# Substitutions in a minibinder against a Rhizobiaceae GTP pyrophosphokinase

A lone tryptophan marked the binding site on this GTP pyrophosphokinase from Rhizobiaceae, sitting on a helix among nonpolar and acidic side chains, with loops nearby. Variants of a 94-residue minibinder were compared against this surface. All structures were modeled, and every statement about binding was a prediction drawn from those models rather than a measurement.

Target sequence: MTDLESAISLAVKLHAGQTDKSGKPYILHPLRVMLSLDGEQDMVVGVLHDVVEDCTTGHGDILALFGEDVWSAVMALTRNPVETYEDFILRAKANGIARRVKIADIKDNMRPGAEHLLPRYEKALAVLLSA

Starting binder sequence: MEEQFDKLAEYLKDSSNEKAKRYARLSKESFLFYKNRYEYKLEQLDKLLEEGKGVSKEEVKKLKKEVEKAMEEQLKHEVNNAFELVFKILEEAQ

Folding the sequences together gives this model.
Amino acid sequence: MTDLESAISLAVKLHAGQTDKSGKPYILHPLRVMLSLDGEQDMVVGVLHDVVEDCTTGHGDILALFGEDVWSAVMALTRNPVETYEDFILRAKANGIARRVKIADIKDNMRPGAEHLLPRYEKALAVLLSA
Amino acid sequence: MEEQFDKLAEYLKDSSNEKAKRYARLSKESFLFYKNRYEYKLEQLDKLLEEGKGVSKEEVKKLKKEVEKAMEEQLKHEVNNAFELVFKILEEAQ
């Protein structure tokens, strides 16, 4: 299997049974994020970006399976408990892969029903898109 | 379990394989990242048990046991992966 196929398989396994607020399979969000990205490495990180945040077990293989660049990007996309949202966005911006994935992630979150979060999303996008 | 990374670093002390040394350090960082996340969750559950904010203490205790079990399983997995990864890197250098 390619790294991308392995990442998709892992993400499907780890998110199995999780649903979004509309009752749809949660895995659809990581898959949409993945499909919006160019290049295999960005797509691998895109489909894996929530496994550490949203899954309790089974995600300890990222470094071993996908190497340090994928691991570092996924960790940059995983919020520390004591970190402000703004500091988290700055940390994600500092990693090139994580920056691109976070932009795609925020754009996917800007869906019907998320209107109350738009100011936060727009502020985060402005930060991520700035030089 | 954390002491296992000290053993791995000592084993690599005289190795010229910089990739193996780097991945040993990254594996320890991964272990500590998961450990800190689990410890934070356990701390929040302990606060719920102490403060009694209208939650079932029995259900909080059950969830705490589930988190402790998940933590043990994940941290064992991190240690095992670290050794497997480092020795695979050493084998590839031969």
């Amino acid at each position: 299997m390619t790294d991308l196929e392995s990442a998709i398989s892992l993400a499907v396994k780890l998110h199995a049974g999780q649903t979004d607020k509309s009752g749809k399979p949660y895995i659809l969000h990581p898959l949409r994020v993945m499909l919006s990205l160019d290049g295999e490495q960005d797509m691998v990180v895109g489909v894996l970006h929530d496994v550490v945040e949203d899954c309790t077990t089974g995600h300890g293989d990222i470094l071993a399976l996908f190497g340090e660049d994928v691991w570092s990007a996924v960790m940059a996309l995983t919020r520390n408990p004591v970190e402000t949202y703004e500091d988290f966005i700055l940390r994600a911006k500092a990693n090139g892969i994580a920056r691109r994935v976070k932009i795609a992630d925020i754009k996917d979150n800007m869906r019907p029903g998320a209107e109350h979060l738009l100011p936060r999303y727009e502020k985060a996008l402005a930060v991520l898109l700035s030089a | 379990m954390e002491e296992q990374f000290d053993k791995l670093a000592e084993y690599l002390k005289d190795s010229s394989n910089e990739k193996a040394k780097r991945y040993a350090r990254l594996s320890k960082e991964s272990f500590l990242f998961y450990k800190n996340r689990y410890e934070y969750k356990l701390e929040q559950l302990d606060k719920l048990l102490e403060e009694g904010k209208g939650v079932s203490k029995e259900e909080v205790k059950k969830l705490k046991k589930e988190v402790e079990k998940a933590m043990e399983e994940q941290l064992k997995h991190e240690v095992n992966n670290a050794f497997e990864l480092v020795f695979k890197i050493l084998e590839e250098a031969q």

In the starting model, binder helix 2 placed Leu26, Glu29 and Ser30 against target Trp71 and extended from target Glu68 to the loop carrying Pro81. Binder helix 3 met target Gly60, Asp61, Leu63 and Ala64. Each candidate was made from, and compared with, the best design so far, called the working design.

## 1. F33W

F33W left predicted binding essentially unchanged and was not kept. In binder helix 2, Phe33 had rested against target Met75, Thr78 and Asn80. The larger indole reached Val52 instead of Asn80, apparently an even exchange.

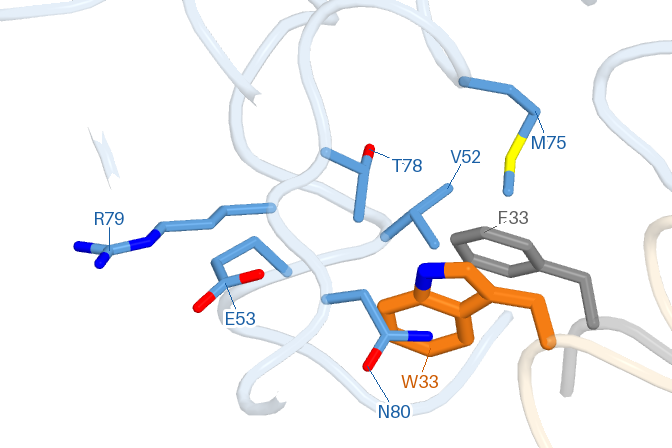
F33W near target Val52, Met75, Thr78 and Asn80, with the old side chain gray, the new one orange and target residues blue. Only one of the repeated predictions is pictured each time, with dashes for its possible hydrogen bonds; the text counts only contacts that most of the models share.

## 2. Y23R and Y40R

Together, Y23R and Y40R produced a large predicted loss. Binder Tyr23 had contacted target Leu63 and Glu68 and hydrogen-bonded to the Glu68 backbone, while Tyr40, farther along helix 2, lay against target Pro81. The candidate could not be placed reliably. Removing both rings may have loosened two separate supports.

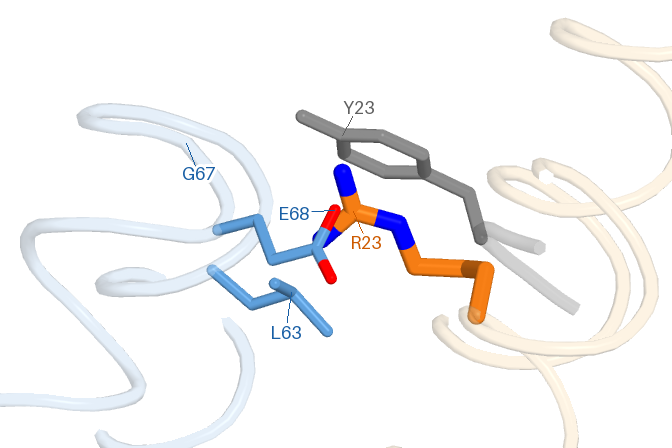
Y23R with target Leu63, Gly67 and Glu68.

## 3. S27F and Y40R

A large predicted loss followed S27F with Y40R. Binder Ser27, in helix 2, had only grazed target Leu63, and no dependable complex emerged after the substitutions. Crowding by phenylalanine and removal of the tyrosine beside target Pro81 were both plausible causes.

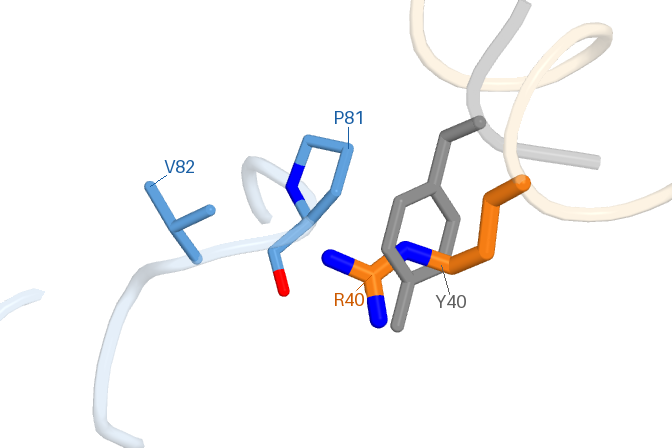
Y40R with target Pro81 and Val82.

## 4. Y40K

Y40K alone gave a predicted loss. Whereas the binder's tyrosine had packed against target Pro81, lysine merely brushed Val82. Aromatic rings often stack well on proline, and a flexible, charged chain was probably a poor replacement.

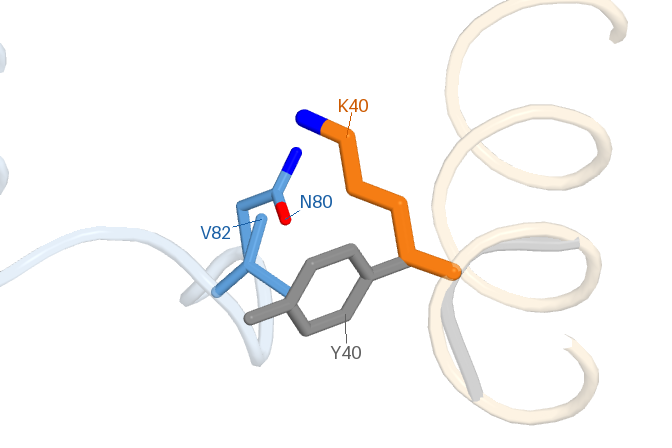
Y40K near target Asn80 and Val82, with the old binder laid onto the new pose.

## 5. R22Y

R22Y resulted in a predicted loss. Arg22, in binder helix 2, had lain against target Glu68 and formed a salt bridge with it. The candidate's placement was uncertain, but neutral tyrosine could not supply that charge pairing, a likely source of the cost.

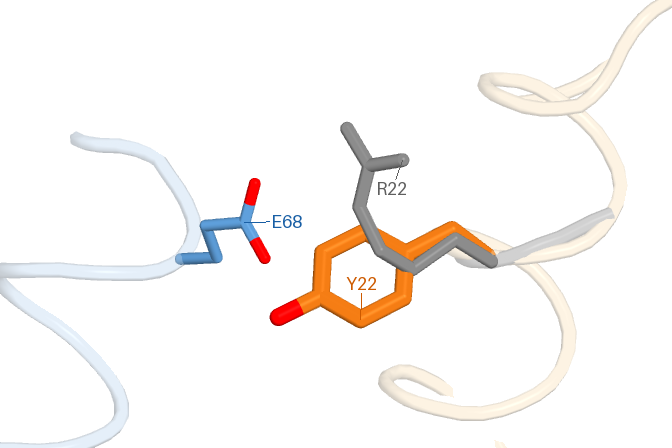
R22Y beside target Glu68, with the variant laid onto the earlier design's pose.

## 6. Y23R and Q74R

Combining Y23R with Q74R led to a large predicted loss. Gln74, in binder helix 3, had skimmed the target from Thr56 to His59, and neither arginine could be located with confidence. Both candidates containing Y23R fared poorly, suggesting a role for the ring against target Leu63 and Glu68, although neither isolated it.

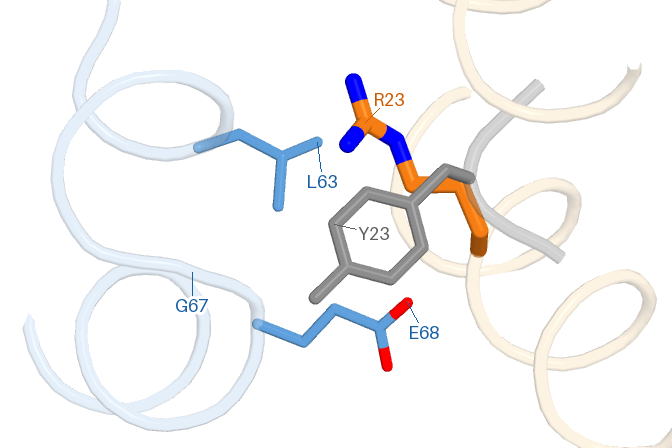
Y23R beside target Leu63, Gly67 and Glu68.

## 7. Q74L and L85W

The pair Q74L and L85W brought a predicted loss. In binder helix 3, Leu85 had fitted against the nonpolar target residues Leu63 and Ala64. Tryptophan may have been too bulky there, or leucine unsuited to the polar surroundings of binder position 74; the modeled complex was too uncertain to tell.

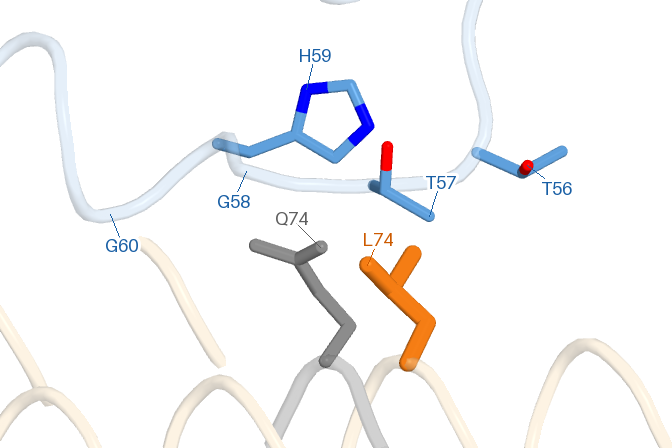
Q74L with the target segment from Thr56 to Gly60.

## 8. E29F

With E29F, the outcome was a predicted loss. Binder Glu29 had leaned on target Trp71. An aromatic partner might seem suitable for an indole, but the candidate had no trustworthy bound arrangement, leaving the result unexplained.

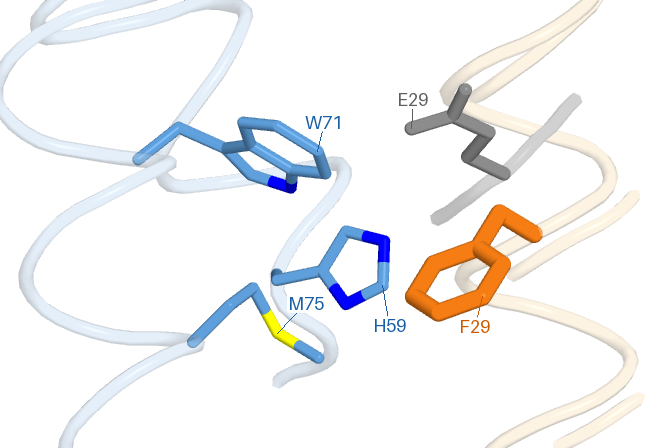
E29F with target His59, Trp71 and Met75.

## 9. F33W and R37F

F33W with R37F yielded a predicted gain, and both entered the working design. Binder Trp33 retained contact with target Met75 and Thr78 and exchanged Asn80 for His59. One helical turn away, binder Phe37 lay against target Pro81, giving up arginine's salt bridge to Glu53 and hydrogen bond to the Arg79 backbone. Since F33W alone had been neutral, the gain probably arose from R37F or from the combination.

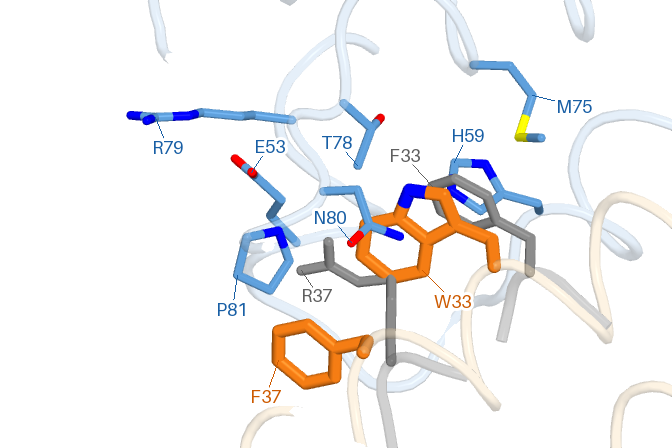
F33W and R37F with target Glu53, His59, Met75, Thr78 and Pro81.

## 10. N81V

N81V gave a predicted gain and was carried forward. In binder helix 3, Asn81 had hydrogen-bonded to target Asp61; valine instead nestled against Gly60 and Asp61. A compact nonpolar group may have suited the surface left open by glycine. Elsewhere, binder Tyr34 and Phe37 gained contact with target Glu53, and binder Gln74 formed a hydrogen bond to the target Cys55 backbone.

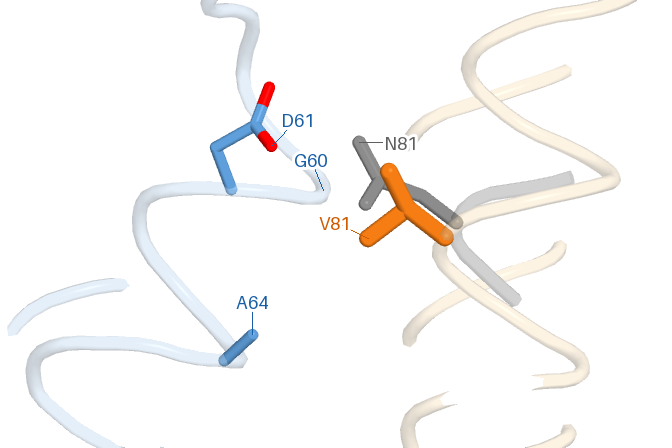
N81V with target Gly60, Asp61 and Ala64.

## 11. S27H and Q74K

S27H and Q74K together caused a large predicted loss. Binder His27 pressed against target Gly60 and Leu63, while Lys74 bonded to the backbone of target Thr56 in place of Cys55. Binder Tyr23 lost its packing and hydrogen bond with target Glu68, and binder Tyr34 parted from target Glu53. The new contacts apparently came at the expense of more useful ones.

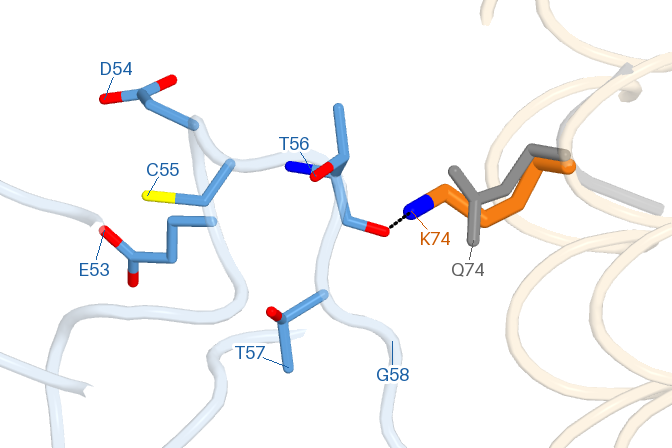
Q74K with the target segment from Glu53 to Gly58.

## 12. Y38N and E78S

A predicted loss accompanied Y38N and E78S. Neither residue at binder position 38 touched the target consistently. In helix 3, serine removed a negative charge near target Asp61, but also glutamate's hydrogen bond to the Gly60 backbone. Bonds from binder Tyr34 and Gln74 to the target backbone disappeared too, so the lost interactions may have outweighed any relief of repulsion.

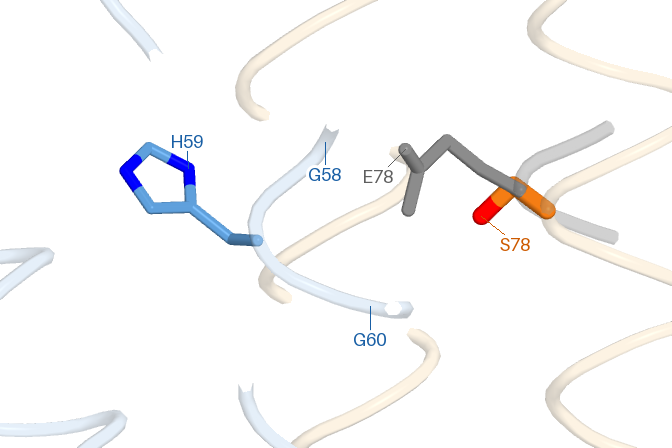
E78S with target Gly58, His59 and Gly60.

## 13. V81Y

V81Y incurred a large predicted loss. The binder's valine had sat against target Gly60 and Asp61, whereas the tyrosine candidate could not be positioned convincingly. A site that accommodated asparagine and valine probably lacked room for the ring.

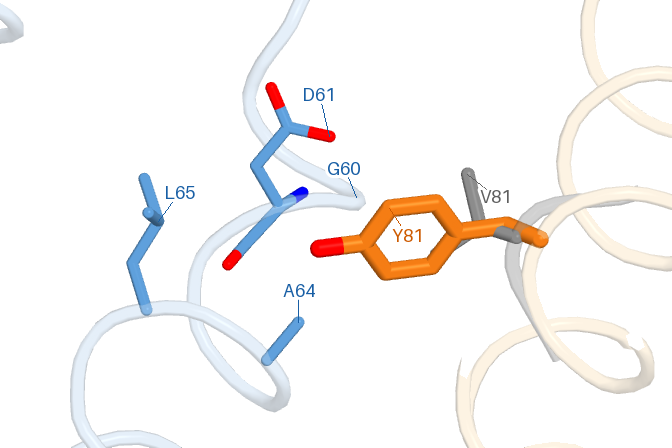
V81Y with target Gly60, Asp61, Ala64 and Leu65.

## 14. F37R

F37R, which restored the starting residue, showed a predicted loss. Arginine still touched target Pro81 but lost the contact with Glu53 and did not recover its former salt bridge. Binder Tyr34 also left target Glu53, and binder Gln74 and His77 lost hydrogen bonds to the target backbone. The reversal supported a contribution from R37F in candidate 9.

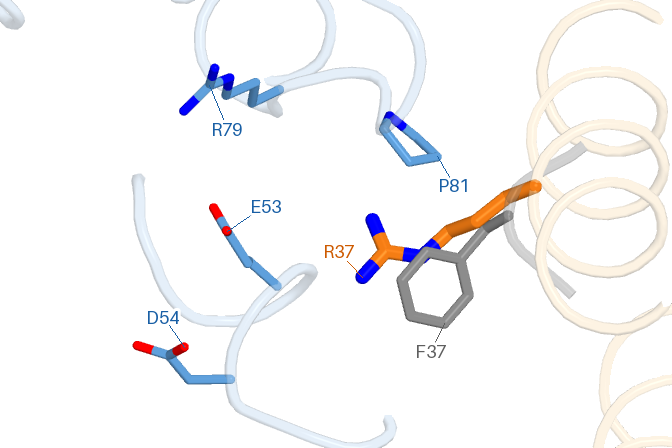
F37R with target Glu53, Asp54, Arg79 and Pro81.

## 15. F37K

F37K produced a predicted gain and joined the working design. Lysine stayed against target Pro81 and gave up the same contacts as arginine had. This time, however, binder Trp33 gained packing and a backbone hydrogen bond with target Asn80, and binder Asn36 reached target Val82. Positive charge alone could not explain the result; lysine's smaller end group may have let helix 2 settle closer to this loop.

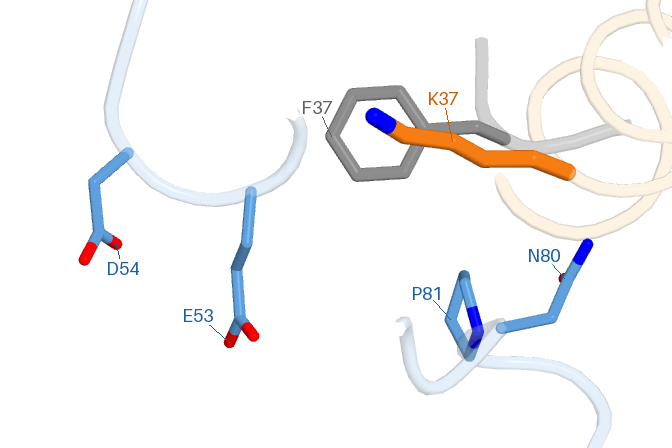
F37K with target Glu53, Asp54, Asn80 and Pro81.

## 16. L85I

L85I made no appreciable difference to predicted binding, so leucine stayed. Both isomers covered target Leu63 and Ala64, suggesting tolerance for aliphatic groups of this size. Added packing between binder Arg22 and target Glu68 brought no evident benefit.

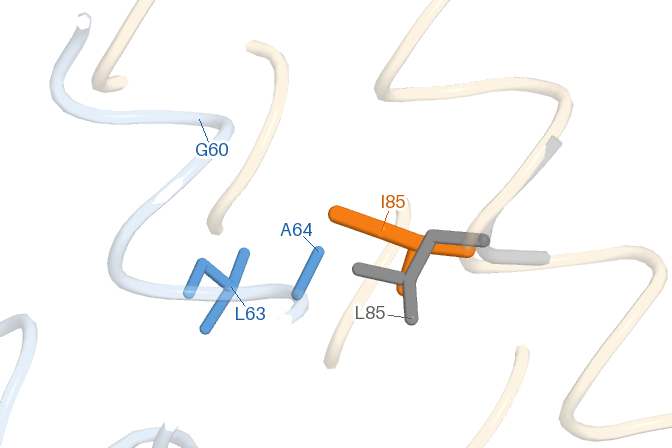
L85I with target Gly60, Leu63 and Ala64.

## 17. K37H and Y40E

For K37H with Y40E, the predicted loss was large. Binder Lys37 had rested on target Pro81, and Tyr40 on both Pro81 and Val82, but their replacements scarcely reached these residues. Binder Trp33 and Asn36 lost their contacts with the same loop, and binder Glu78 came near the like-charged target Asp61. The pair appeared to loosen this end of helix 2.

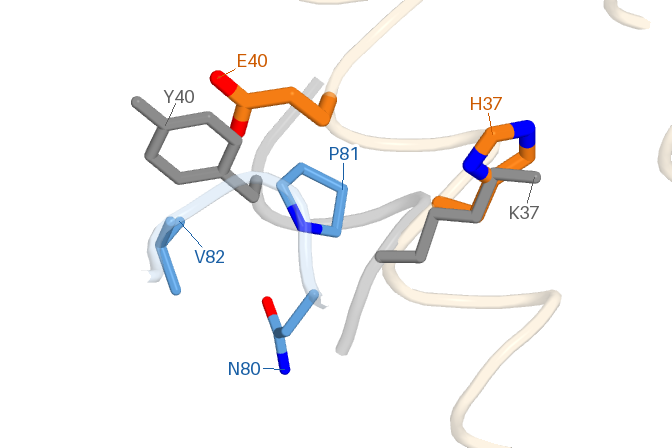
K37H and Y40E with target Asn80, Pro81 and Val82.

## 18. S30T and K37I

The candidate carrying S30T and K37I suffered a large predicted loss. Like serine, binder Thr30 touched target His59 and hydrogen-bonded to Trp71, and binder Ile37 still met target Pro81. Yet binder Trp33 and Asn36 separated from target Asn80 and Val82, and binder Glu78 approached target Asp61. Either β-branched side chain might have shifted the helix.

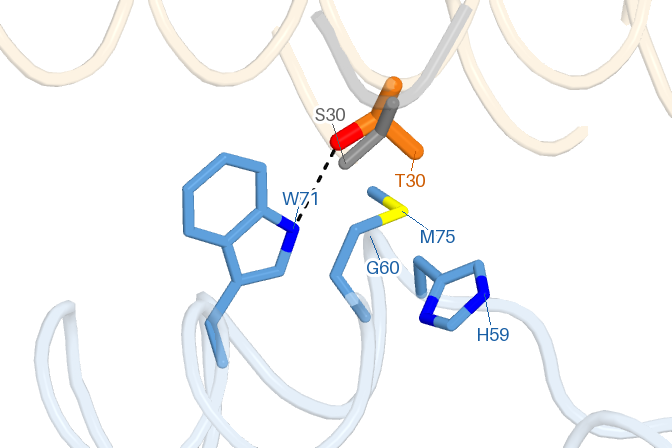
S30T with target His59, Gly60, Trp71 and Met75.

## 19. E29A and L85P

E29A with L85P registered a predicted loss. Binder Ala29 still touched target Trp71, but Pro85 lost target Leu63 and only grazed Ala64. Binder Tyr23 and Val81 also lost contact with target Glu68 and Asp61, respectively. Proline, which lacks a backbone amide hydrogen, may have distorted helix 3, although its effect was not isolated.

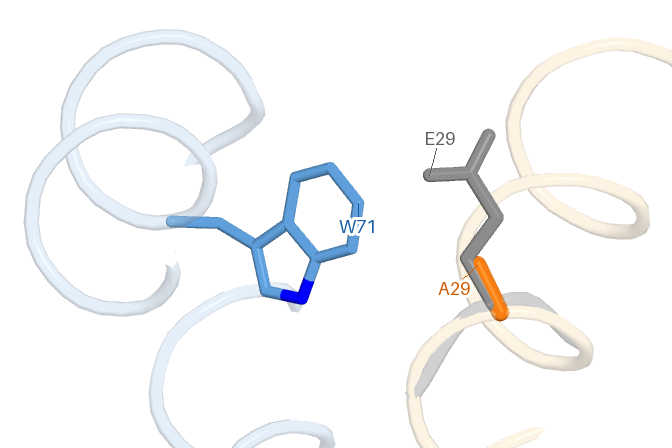
E29A with target Trp71.

## The final design and the target's preferences

Candidate 15 was the best design overall. It differed from the start by F33W, R37K and N81V, and showed a large predicted gain over it, with a confidently modeled interface.

Final binder sequence: MEEQFDKLAEYLKDSSNEKAKRYARLSKESFLWYKNKYEYKLEQLDKLLEEGKGVSKEEVKKLKKEVEKAMEEQLKHEVNVAFELVFKILEEAQ

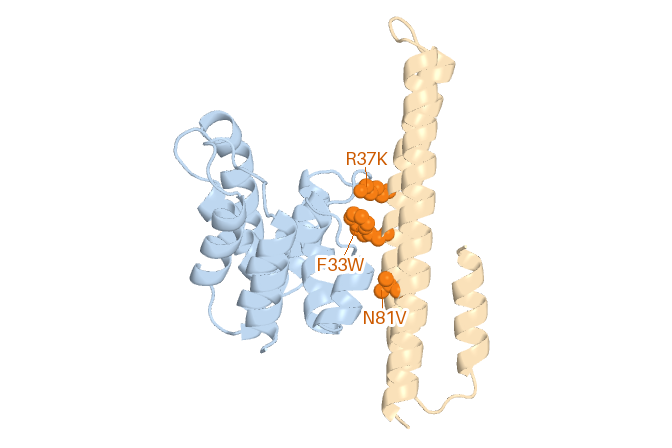
The final complex, with the target pale blue, the binder pale orange and side chains that differ from the start as orange spheres.

Along binder helix 2, the predictions favored a positive Arg22 opposite target Glu68 and, on evidence from paired substitutions, an aromatic Tyr23 against target Leu63 and Glu68. Binder Leu26, Glu29 and the small, hydrogen-bonding Ser30 surrounded target Trp71, while the rings of binder Trp33 and Tyr34 met target His59. At the target's Asn80–Val82 loop, the preferred binder residues were Tyr40 and Lys37, with lysine ahead of phenylalanine and phenylalanine ahead of arginine at position 37.

Along binder helix 3, the predictions favored a compact Val81 over target Gly60, and leucine or isoleucine at position 85 against target Leu63 and Ala64. The polar binder residues His77 and Glu78 supplied hydrogen bonds to target Asp61 and the Gly60 backbone.

The models disfavored the aromatic replacements tried at binder positions 22, 29 and 81, and lysine at 40. They also disfavored combinations that enlarged position 27, put arginine at 23, or placed proline or tryptophan at 85. Overall, they favored side chains that fitted locally while keeping the binder seated from target Glu68 to the Pro81 loop.